Researcher: The target is an FHA domain-containing protein from Chloroflexota.

Target sequence: MAGETRKFDHDTNPELTADPAIKPIDLGMPRPWRIALRLMDFQMQMIFDLGGTIVIGRAHPESGFYPDVDLGGFKGNEMGVSREHLYFKLDGDRVTVIDNGSANGTHLNGVWMKPHEAYPIRHGDEITLGLMKLQVELLTNPFF

Starting minibinder: RSVQVAIENLTDETVPLTVRWTDADGEEEEIDHSSAPGEILVIVVALGAVAEVDSIEGPVEVEAPNPKDFEVRIFKDRVEVEEEQ

The predicted pose of the binder on its target:
């Protein structure tokens, strides 16, 4: 199974699956998912690779908290983004998002997300953190 | 902890970028990206690590020793790196 997070070697038995993935391995294999979050009105995108969990939110230096993606520099505070607002998470081979009990909530395509529940996400989805709207692009392995 | 590096294409042409960096988890990352005119690409770099932005004049390095964000500005004939305040 490839979900084992590191570099996902695929240890498979060859009876039906003489799958070459077992072999030369991971010669510079990129991470399973590359994600772009876009603020289209500003021609800006933030790109990260998702191999486990990425925390989206707003830094709070006074408490020493820093998310993986910090929206504070893009008016996150004014738009109601919480410090630890949302997680992107890889669940098997699917990308999910989880609101972490944010103060102003998260909407997926206009629908309110129940806190702490995982929601599958698809290319082109819109996620709103408080008032901040981000379009999600799921970018595949760059070796296409 | 991490530092955000904003890479801005200040030209009126599409600029191919190859960007290499160490992410907040210590993993080495690389992306090839076609930056549209006026586009800003933001990556998240481990504090104390180095990012490499390879564009029109070969690679330039951004060293993120401080918890302040950096800006890489791409012009027709040069690339400038500045620390944000």
């Amino acid at each position: 199974m490839a979900g084992e997070t590191r570099k996902f070697d695929h240890d498979t038995n060859p009876e039906l699956t003489a799958d070459p993935a077992i072999k030369p391995i991971d010669l510079g294999m990129p991470r399973p998912w590359r994600i772009a979050l876009r603020l289209m009105d500003f021609q800006m995108q933030m790109i990260f690779d998702l191999g486990g969990t990425i925390v989206i939110g707003r830094a709070h230096p006074e408490s020493g908290f820093y998310p993986d993606v910090d929206l504070g520099g893009f008016k996150g505070n004014e738009m109601g983004v919480s410090r630890e607002h949302l997680y992107f998470k890889l669940d098997g081979d699917r990308v999910t998002v989880i609101d972490n009990g944010s103060a102003n909530g998260t909407h997926l395509n206009g629908v309110w997300m129940k806190p702490h529940e995982a929601y599958p996400i698809r290319h082109g989805d819109e996620i709103t953190l408080g008032l901040m709207k981000l379009q999600v692009e799921l970018l595949t392995n760059p070796f296409f | 902890r991490s530092v955000q590096v904003a890479i801005e294409n200040l030209t009126d042409e599409t600029v191919p970028l190859t960007v290499r960096w160490t992410d907040a988890d210590g993993e080495e990352e690389e992306i090839d990206h076609s930056s549209a005119p006026g586009e800003i690409l933001v990556i998240v770099v481990a504090l104390g690590a180095v990012a490499e932005v390879d564009s029109i004049e070969g690679p330039v390095e951004v060293e993120a020793p401080n918890p302040k964000d950096f800006e890489v500005r791409i012009f027709k004939d040069r690339v400038e790196v500045e620390e944000e305040q």

Modeller: All structures and binding effects here are computed predictions and should not be taken as experimental results.

Researcher: What does Ile31Val do? The binder's Ile31, on strand 3, only grazes target Arg34 and Ile47.

Modeller: Predicted binding is essentially unchanged, so the starting design remains the reference. Valine brushes the same residues, suggesting that the lost methyl group contributes little.

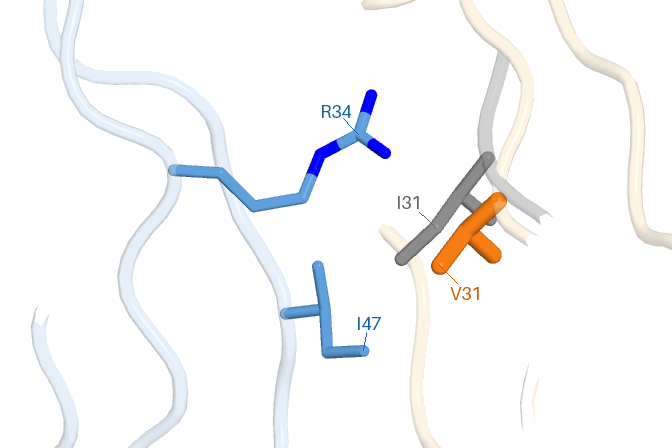
Ile31Val near target Arg34 and Ile47, with the old side chain gray, the new one orange and target residues blue. In every panel, a dashed line is a polar contact in that particular model; only those that persist from model to model count as bonds in the text.

Researcher: And Leu41Phe/Val42Phe, on strand 4? Leu41 rests against target Gln45 and Ile47. Val42 contacts target Met44, Met46 and Phe74, and pairs its backbone with Gln45 and Ile47.

Modeller: This variant underperforms in silico and is dropped. It has no reliable placement on the target. Aromatic rings may be too bulky where the two backbones must lie close together.

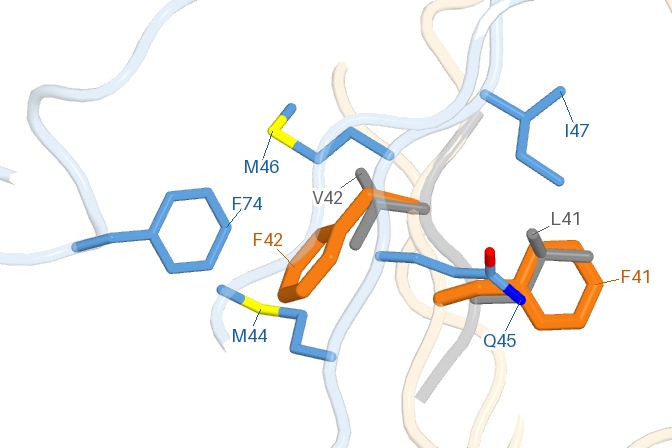
Leu41Phe/Val42Phe laid onto the earlier pose, with target Met44, Gln45, Met46, Ile47 and Phe74.

Researcher: What about Ile31Leu/Pro37Asp? Ile31 has those light contacts, and the backbone of loop residue Pro37 hydrogen-bonds to target Gln43.

Modeller: Predicted binding is stronger, making this the reference. Both positions keep the same contacts, which leaves the gain unexplained.

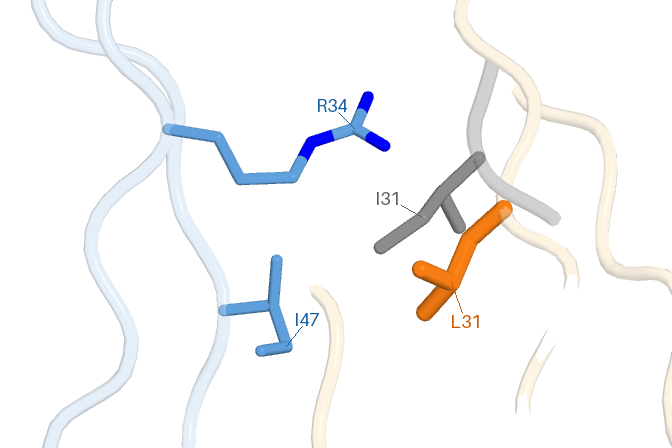
Ile31Leu beside target Arg34 and Ile47.

Researcher: Take Asp37Asn/Glu39Ser/Leu41Arg. Asp37 bonds to target Gln43 through its backbone. Glu39 touches Gln43, hydrogen-bonds to target Gln45 and forms a salt bridge with target Arg38. Leu41 lies against Gln45 and Ile47.

Modeller: The combination is predicted to be severely damaging and is discarded. No convincing complex emerges. Serine is probably too short to replace glutamate, and arginine brings charge against hydrophobic Ile47, though neither effect is isolated.

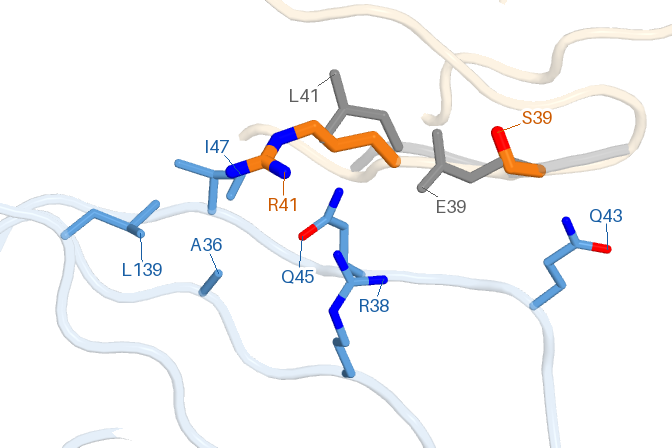
Glu39Ser/Leu41Arg laid onto the earlier pose, near target Arg38, Gln43, Gln45 and Ile47.

Researcher: How does Leu31Ile/Val42Leu fare? Leu31 skims target Arg34 and Ile47, while Val42 sits against Met44 and Met46 within the strand pairing.

Modeller: Predicted binding is much weaker, so the reference stands. The binder's position becomes uncertain. Since the starting design accommodates Ile31, suspicion falls on Leu42, which is longer than valine and lacks its strand-favoring beta branch.

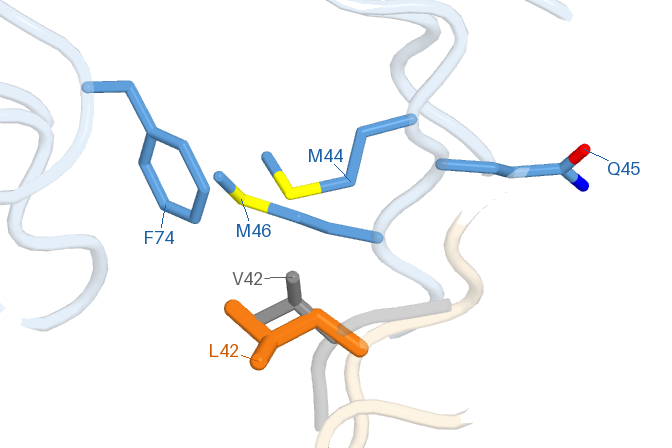
Val42Leu among target Met44, Gln45, Met46 and Phe74.

Researcher: Consider Glu27Asn/Glu29Gln/Val50Thr. On strand 3, Glu29 forms a salt bridge with target Arg34 but also presses against negatively charged target Asp49. Glu27 and Val50 have no lasting target contacts.

Modeller: It outperforms the reference in silico and replaces it. Gln29 hydrogen-bonds to both Arg34 and Asp49, while Asn27 and Thr50 remain unengaged. A neutral amide plausibly relieves repulsion while suiting both charges, although the other replacements may contribute.

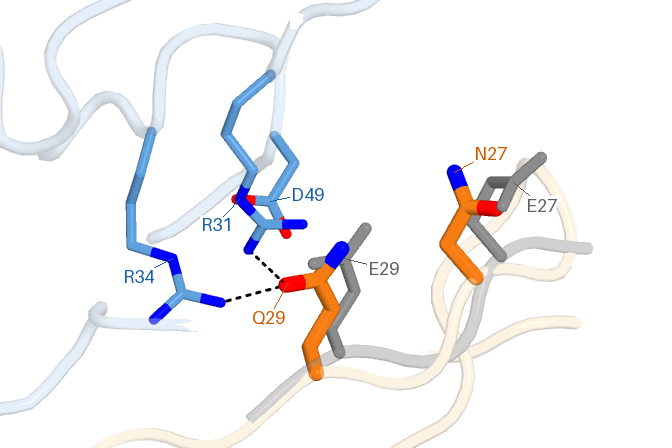
Glu27Asn/Glu29Gln near target Arg31, Arg34 and Asp49.

Researcher: What happens with Asp23Ser/Ile40Ala/Ile43Asn? Asp23, on strand 2, is near the like charge of target Asp49. On strand 4, Ile40 contacts target Met44 and pairs with the Gln43 and Gln45 backbone, and Ile43 grazes target Ile47.

Modeller: It underperforms badly in silico and is set aside. The binder shifts, Ala40 loses Met44 and the bond to Gln45, and Gln29 loses its partners. Ser23 removes a repulsion, but weakened hydrophobic support along strand 4 probably outweighs that.

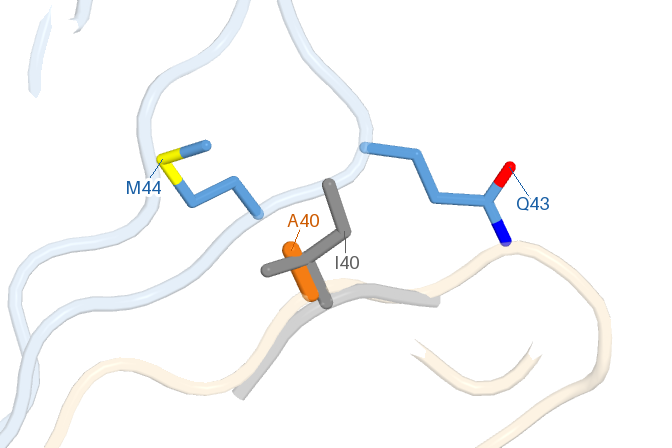
Ile40Ala beside target Gln43 and Met44.

Researcher: And Asp25Tyr/Ile43Leu? Loop residue Asp25 just reaches target Gly51, and Ile43 has only that light contact with Ile47.

Modeller: The pair is predicted to be tolerated, without displacing the reference. Tyr25 lies against target Leu50 and Gly51 and hydrogen-bonds to the Gly51 and Gly52 backbone. Leu43 behaves like isoleucine. Gln29 loses its bond to Asp49, perhaps offsetting the added contacts.

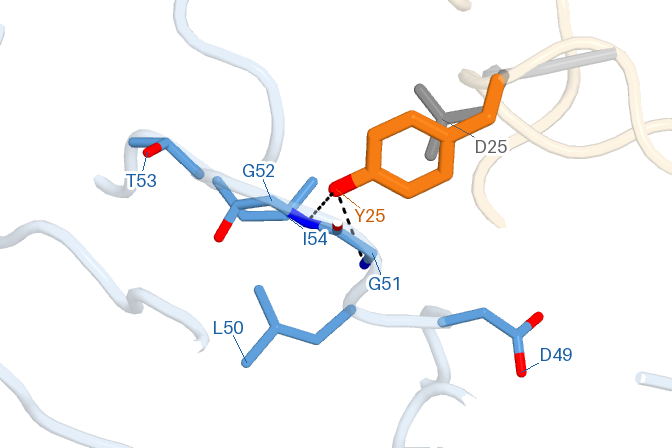
Asp25Tyr beside target Leu50, Gly51 and Gly52.

Researcher: What if Asp37Pro restores the original residue? Asp37 contacts target Gln43 through its backbone.

Modeller: Predicted binding is weaker, so aspartate stays. Proline retains that bond, so the contacts offer no explanation, but the result hints that Asp37 contributed to the earlier gain.

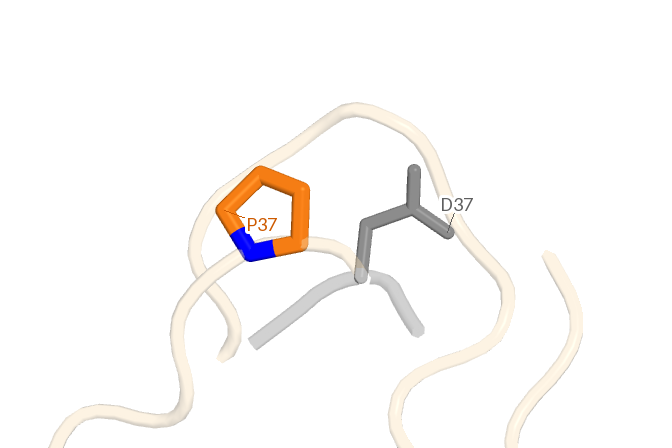
Asp37Pro, with no target residue close enough to be drawn.

Researcher: How about Gln29Met/Leu31Glu/Glu39Tyr? Gln29 bonds to target Arg34 and Asp49, Leu31 skims Arg34 and Ile47, and Glu39 bonds to Gln45.

Modeller: This is predicted to be highly damaging and goes no further. The binder finds no dependable arrangement. Disturbing two polar contacts while placing a charge near Ile47 could be responsible, but the effects cannot be separated.

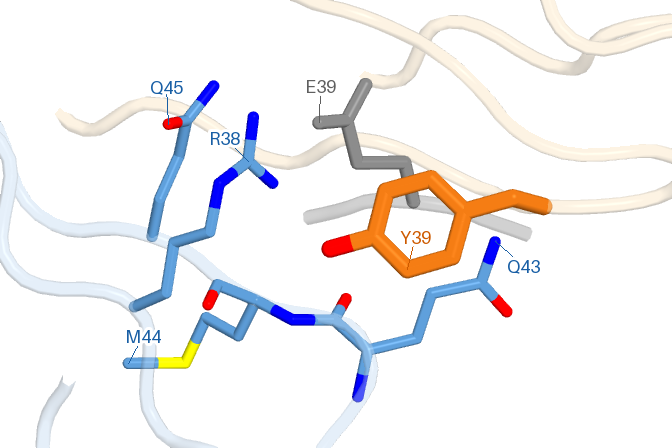
Glu39Tyr laid onto the earlier pose, near target Arg38, Gln43, Met44 and Gln45.

Researcher: Take Leu31Tyr/His33Gln/Ile40Phe. Leu31 is at the edge of target Arg34 and Ile47, His33 on strand 3 hydrogen-bonds to target Gln45, and Ile40 meets Met44 from the paired strand.

Modeller: The reference is kept, because predicted binding is far weaker. No trustworthy pose results. The new rings may crowd the interface, and glutamine may not reproduce histidine's bond.

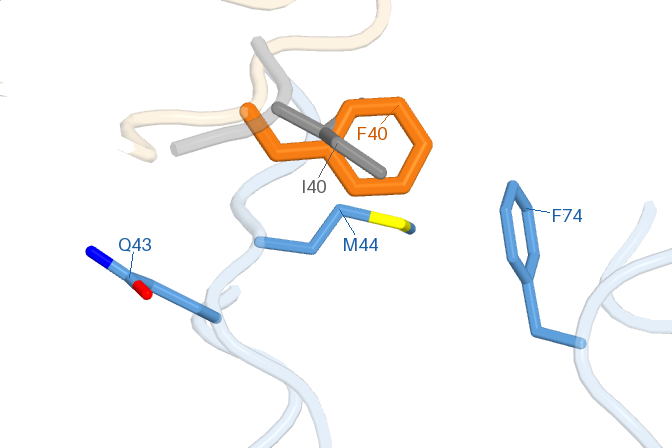
Ile40Phe laid onto the earlier pose, with target Gln43, Met44 and Phe74.

Researcher: What does Glu30Met/Ile43Lys do? Glu30, on strand 3, bonds to target Arg34 through its backbone, and Ile43 brushes Ile47.

Modeller: It underperforms by a wide margin in silico and is dropped. The modelled complex is unreliable. Methionine could in principle keep a backbone bond, so lysine's charge near Ile47 seems the likelier cause.

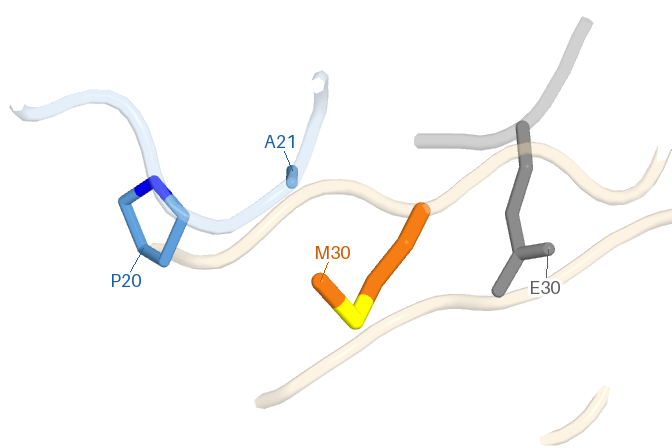
Glu30Met laid onto the earlier pose, near target Pro20 and Ala21.

Researcher: And Glu30Val alone, at that same backbone contact with target Arg34?

Modeller: Predicted binding is about the same, and Glu30 stays. Valine keeps the bond and touches target Phe143, while binder Arg1 meets target Tyr66. Glutamate's charge appears dispensable here.

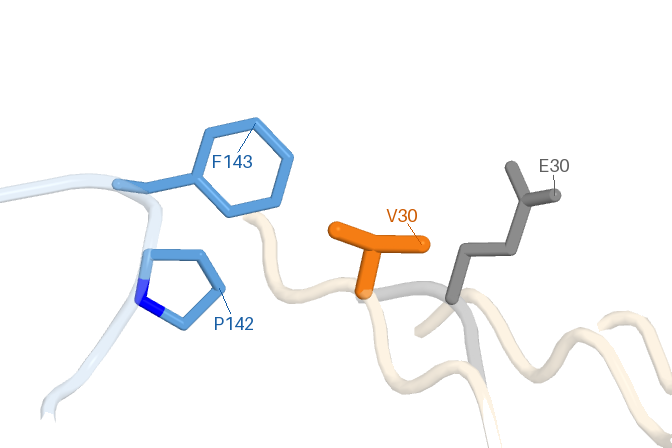
Glu30Val beside target Pro142 and Phe143.

Researcher: Consider Trp21Asn/Asp37Pro/Glu57Gln. Trp21, on strand 2, grazes target Arg34 and Asp49. Asp37 has its backbone bond to Gln43, and loop residue Glu57 has no steady partner on the target.

Modeller: The set is predicted to be advantageous and becomes the reference. Asn21 and Gln57 make no persistent target contacts, and Pro37 keeps the bond. Elsewhere, binder Ser2 now hydrogen-bonds to target Asp68, and Asp25 to the Gly51 and Gly52 backbone, while Gln29 loses its hydrogen bonds and Leu41 leaves Gln45. Since Asp37Pro alone is unfavorable, the other replacements probably help, perhaps by letting the binder settle differently.

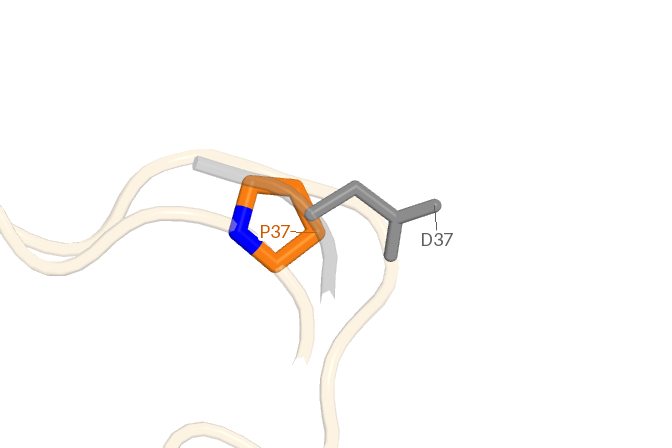
Asp37Pro, with no target residue near enough to show.

Researcher: What about Gln29His? Gln29 now only brushes target Arg34 and Asp49.

Modeller: Predicted binding is much weaker, so glutamine is retained. His29 touches and hydrogen-bonds to Asp49, and Leu41 regains Gln45, but the new Ser2 and Asp25 bonds disappear. Accommodating the rigid ring may cost more elsewhere than it gains locally.

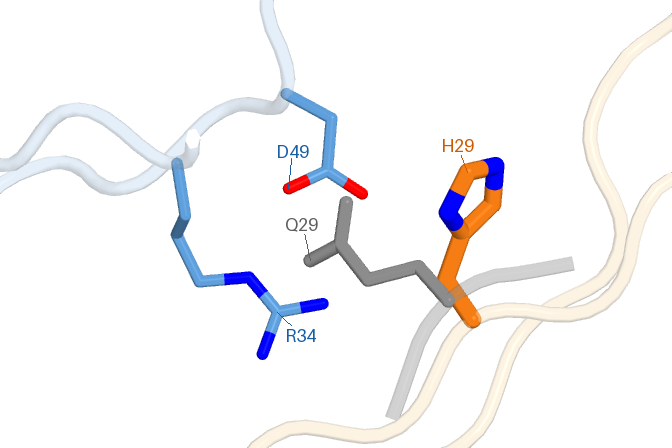
Gln29His near target Arg34 and Asp49, with the old binder laid onto the new pose.

Researcher: How does Lys68Gly fare? The binder's Lys68 is in a loop, with no consistent target contact.

Modeller: This variant outperforms the reference in silico and is carried forward. Gly68 just reaches target Tyr66, too lightly to explain much. Removing the long side chain or adding flexibility may help the loop approach.

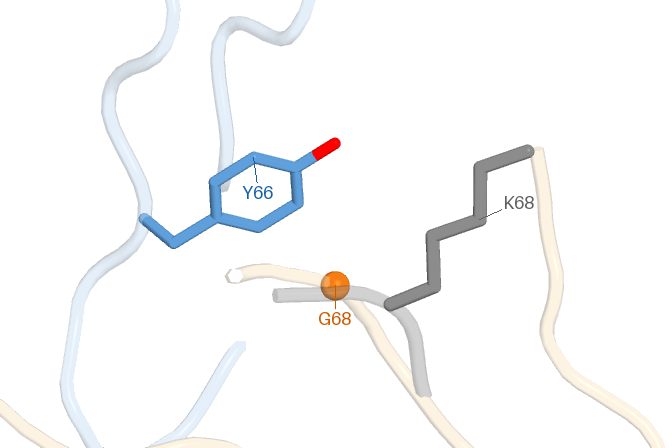
Lys68Gly beside target Tyr66.

Researcher: And Pro37Tyr, where proline's backbone bonds to target Gln43?

Modeller: It is predicted to be tolerated with no clear gain, so proline stays. Tyrosine makes the same bond, and its ring apparently finds no partner.

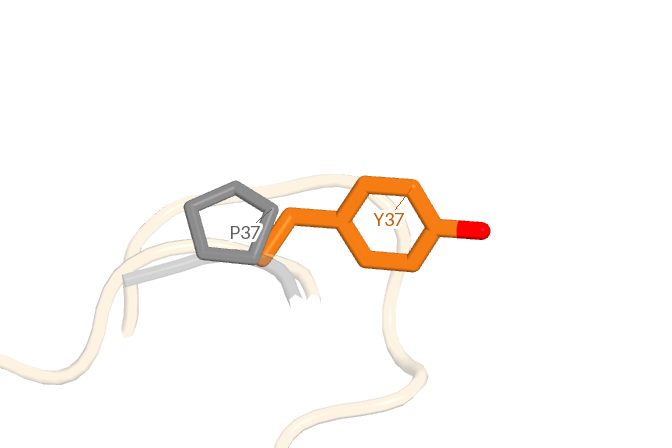
Pro37Tyr, with no target residue within drawing range.

Researcher: Take Asp23Glu/Gly38Pro/Ile40Leu. Asp23 is near target Asp49, and Gly38, on strand 4, skims target Gln43. Ile40 contacts Met44 and Phe74 while pairing with Gln43 and Gln45.

Modeller: Predicted binding is far weaker, and the reference holds. Glu23 is unengaged, Pro38 rests against Gln43, and Leu40 keeps isoleucine's contacts. However, the binder shifts and Asp25 loses Gly51. Proline may distort the entry to strand 4, though it is not tested alone.

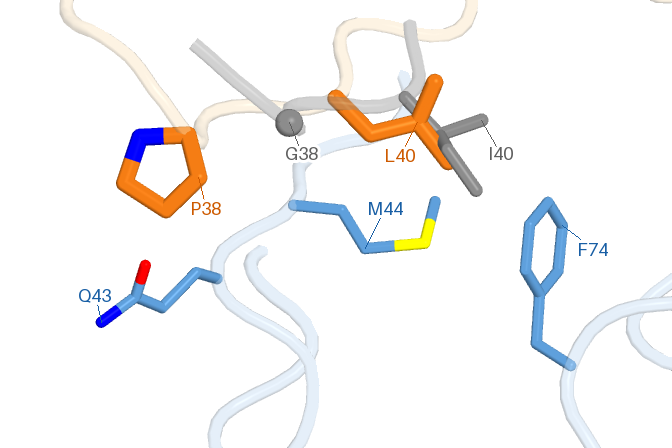
Gly38Pro/Ile40Leu near target Gln43, Met44 and Phe74.

Researcher: What happens with Asp25Met/Gln29Met/Leu41Gln? Asp25 bonds to the backbone of target Gly51 and Gly52, Gln29 lies against Asp49, and Leu41 against Ile47.

Modeller: The variant underperforms heavily in silico and is discarded. In a shifted pose, Met29 contacts target Pro32, Arg34 and Asp49, but Met25 loses the glycine loop and Gln41 trades Ile47 for Gln45. The Glu30 and Ser2 bonds to Arg34 and the Asp68 side chain also go. Extra contact at position 29 apparently cannot make up for those losses.

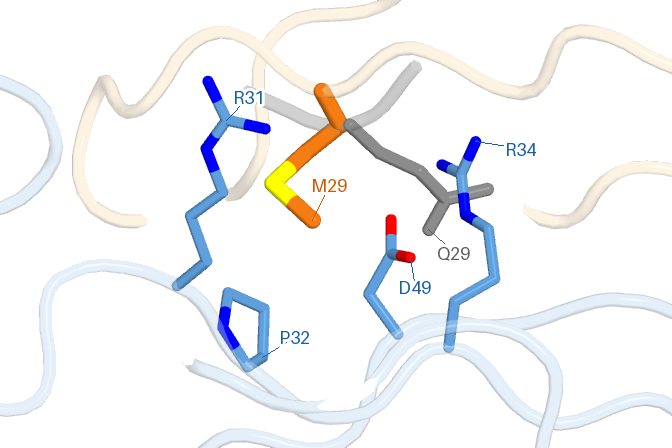
Gln29Met near target Arg31, Pro32, Arg34 and Asp49, with the old binder laid onto the new pose.

Researcher: Which design is best overall?

Modeller: The Lys68Gly variant, which has a confidently modelled interface and far stronger predicted binding than the start. It carries Trp21Asn/Glu27Asn/Glu29Gln/Ile31Leu/Val50Thr/Glu57Gln/Lys68Gly.

Its sequence is: RSVQVAIENLTDETVPLTVRNTDADGNEQELDHSSAPGEILVIVVALGATAEVDSIQGPVEVEAPNPGDFEVRIFKDRVEVEEEQ

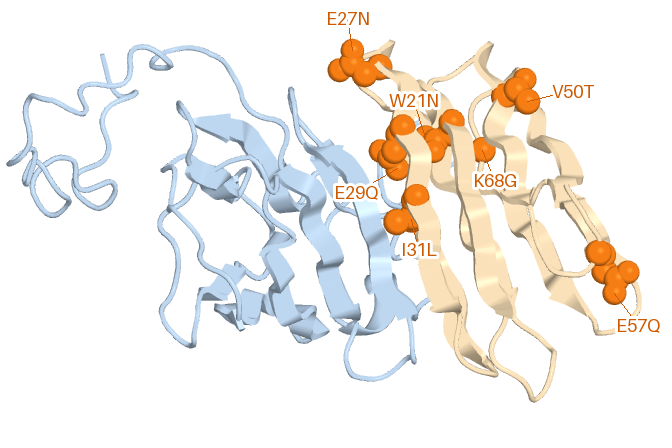
The final complex, with the target pale blue, the binder pale orange and side chains that differ from the start as orange spheres.

Researcher: What does this target want from a binder?

Modeller: The predictions favor a strand whose backbone pairs with target Gln43, Gln45 and Ile47, with moderately sized aliphatic side chains along it: binder Ile40 against Met44 and Phe74, Leu41 against Ile47, and Val42 against Met44 and Met46. Leu31 adds packing against Arg34 and Ile47.

Around that core they favor polar partners: binder Glu39 for target Gln45, neutral Gln29 beside Asp49, Asp25 for the Gly51 and Gly52 backbone, and Ser2 and Gln4 for Asp68 and Asp70. Glycine suits binder position 68, while positions 30 and 37 bond through their backbones and allow some variety.

They argue against histidine at position 29 and, less certainly because those replacements come in groups, against aromatic rings at 40 to 42, alanine at 40, leucine at 42, proline at 38, and charged or polar side chains near target Ile47. Added contacts alone do not assure stronger predicted binding, especially when existing hydrogen bonds are lost.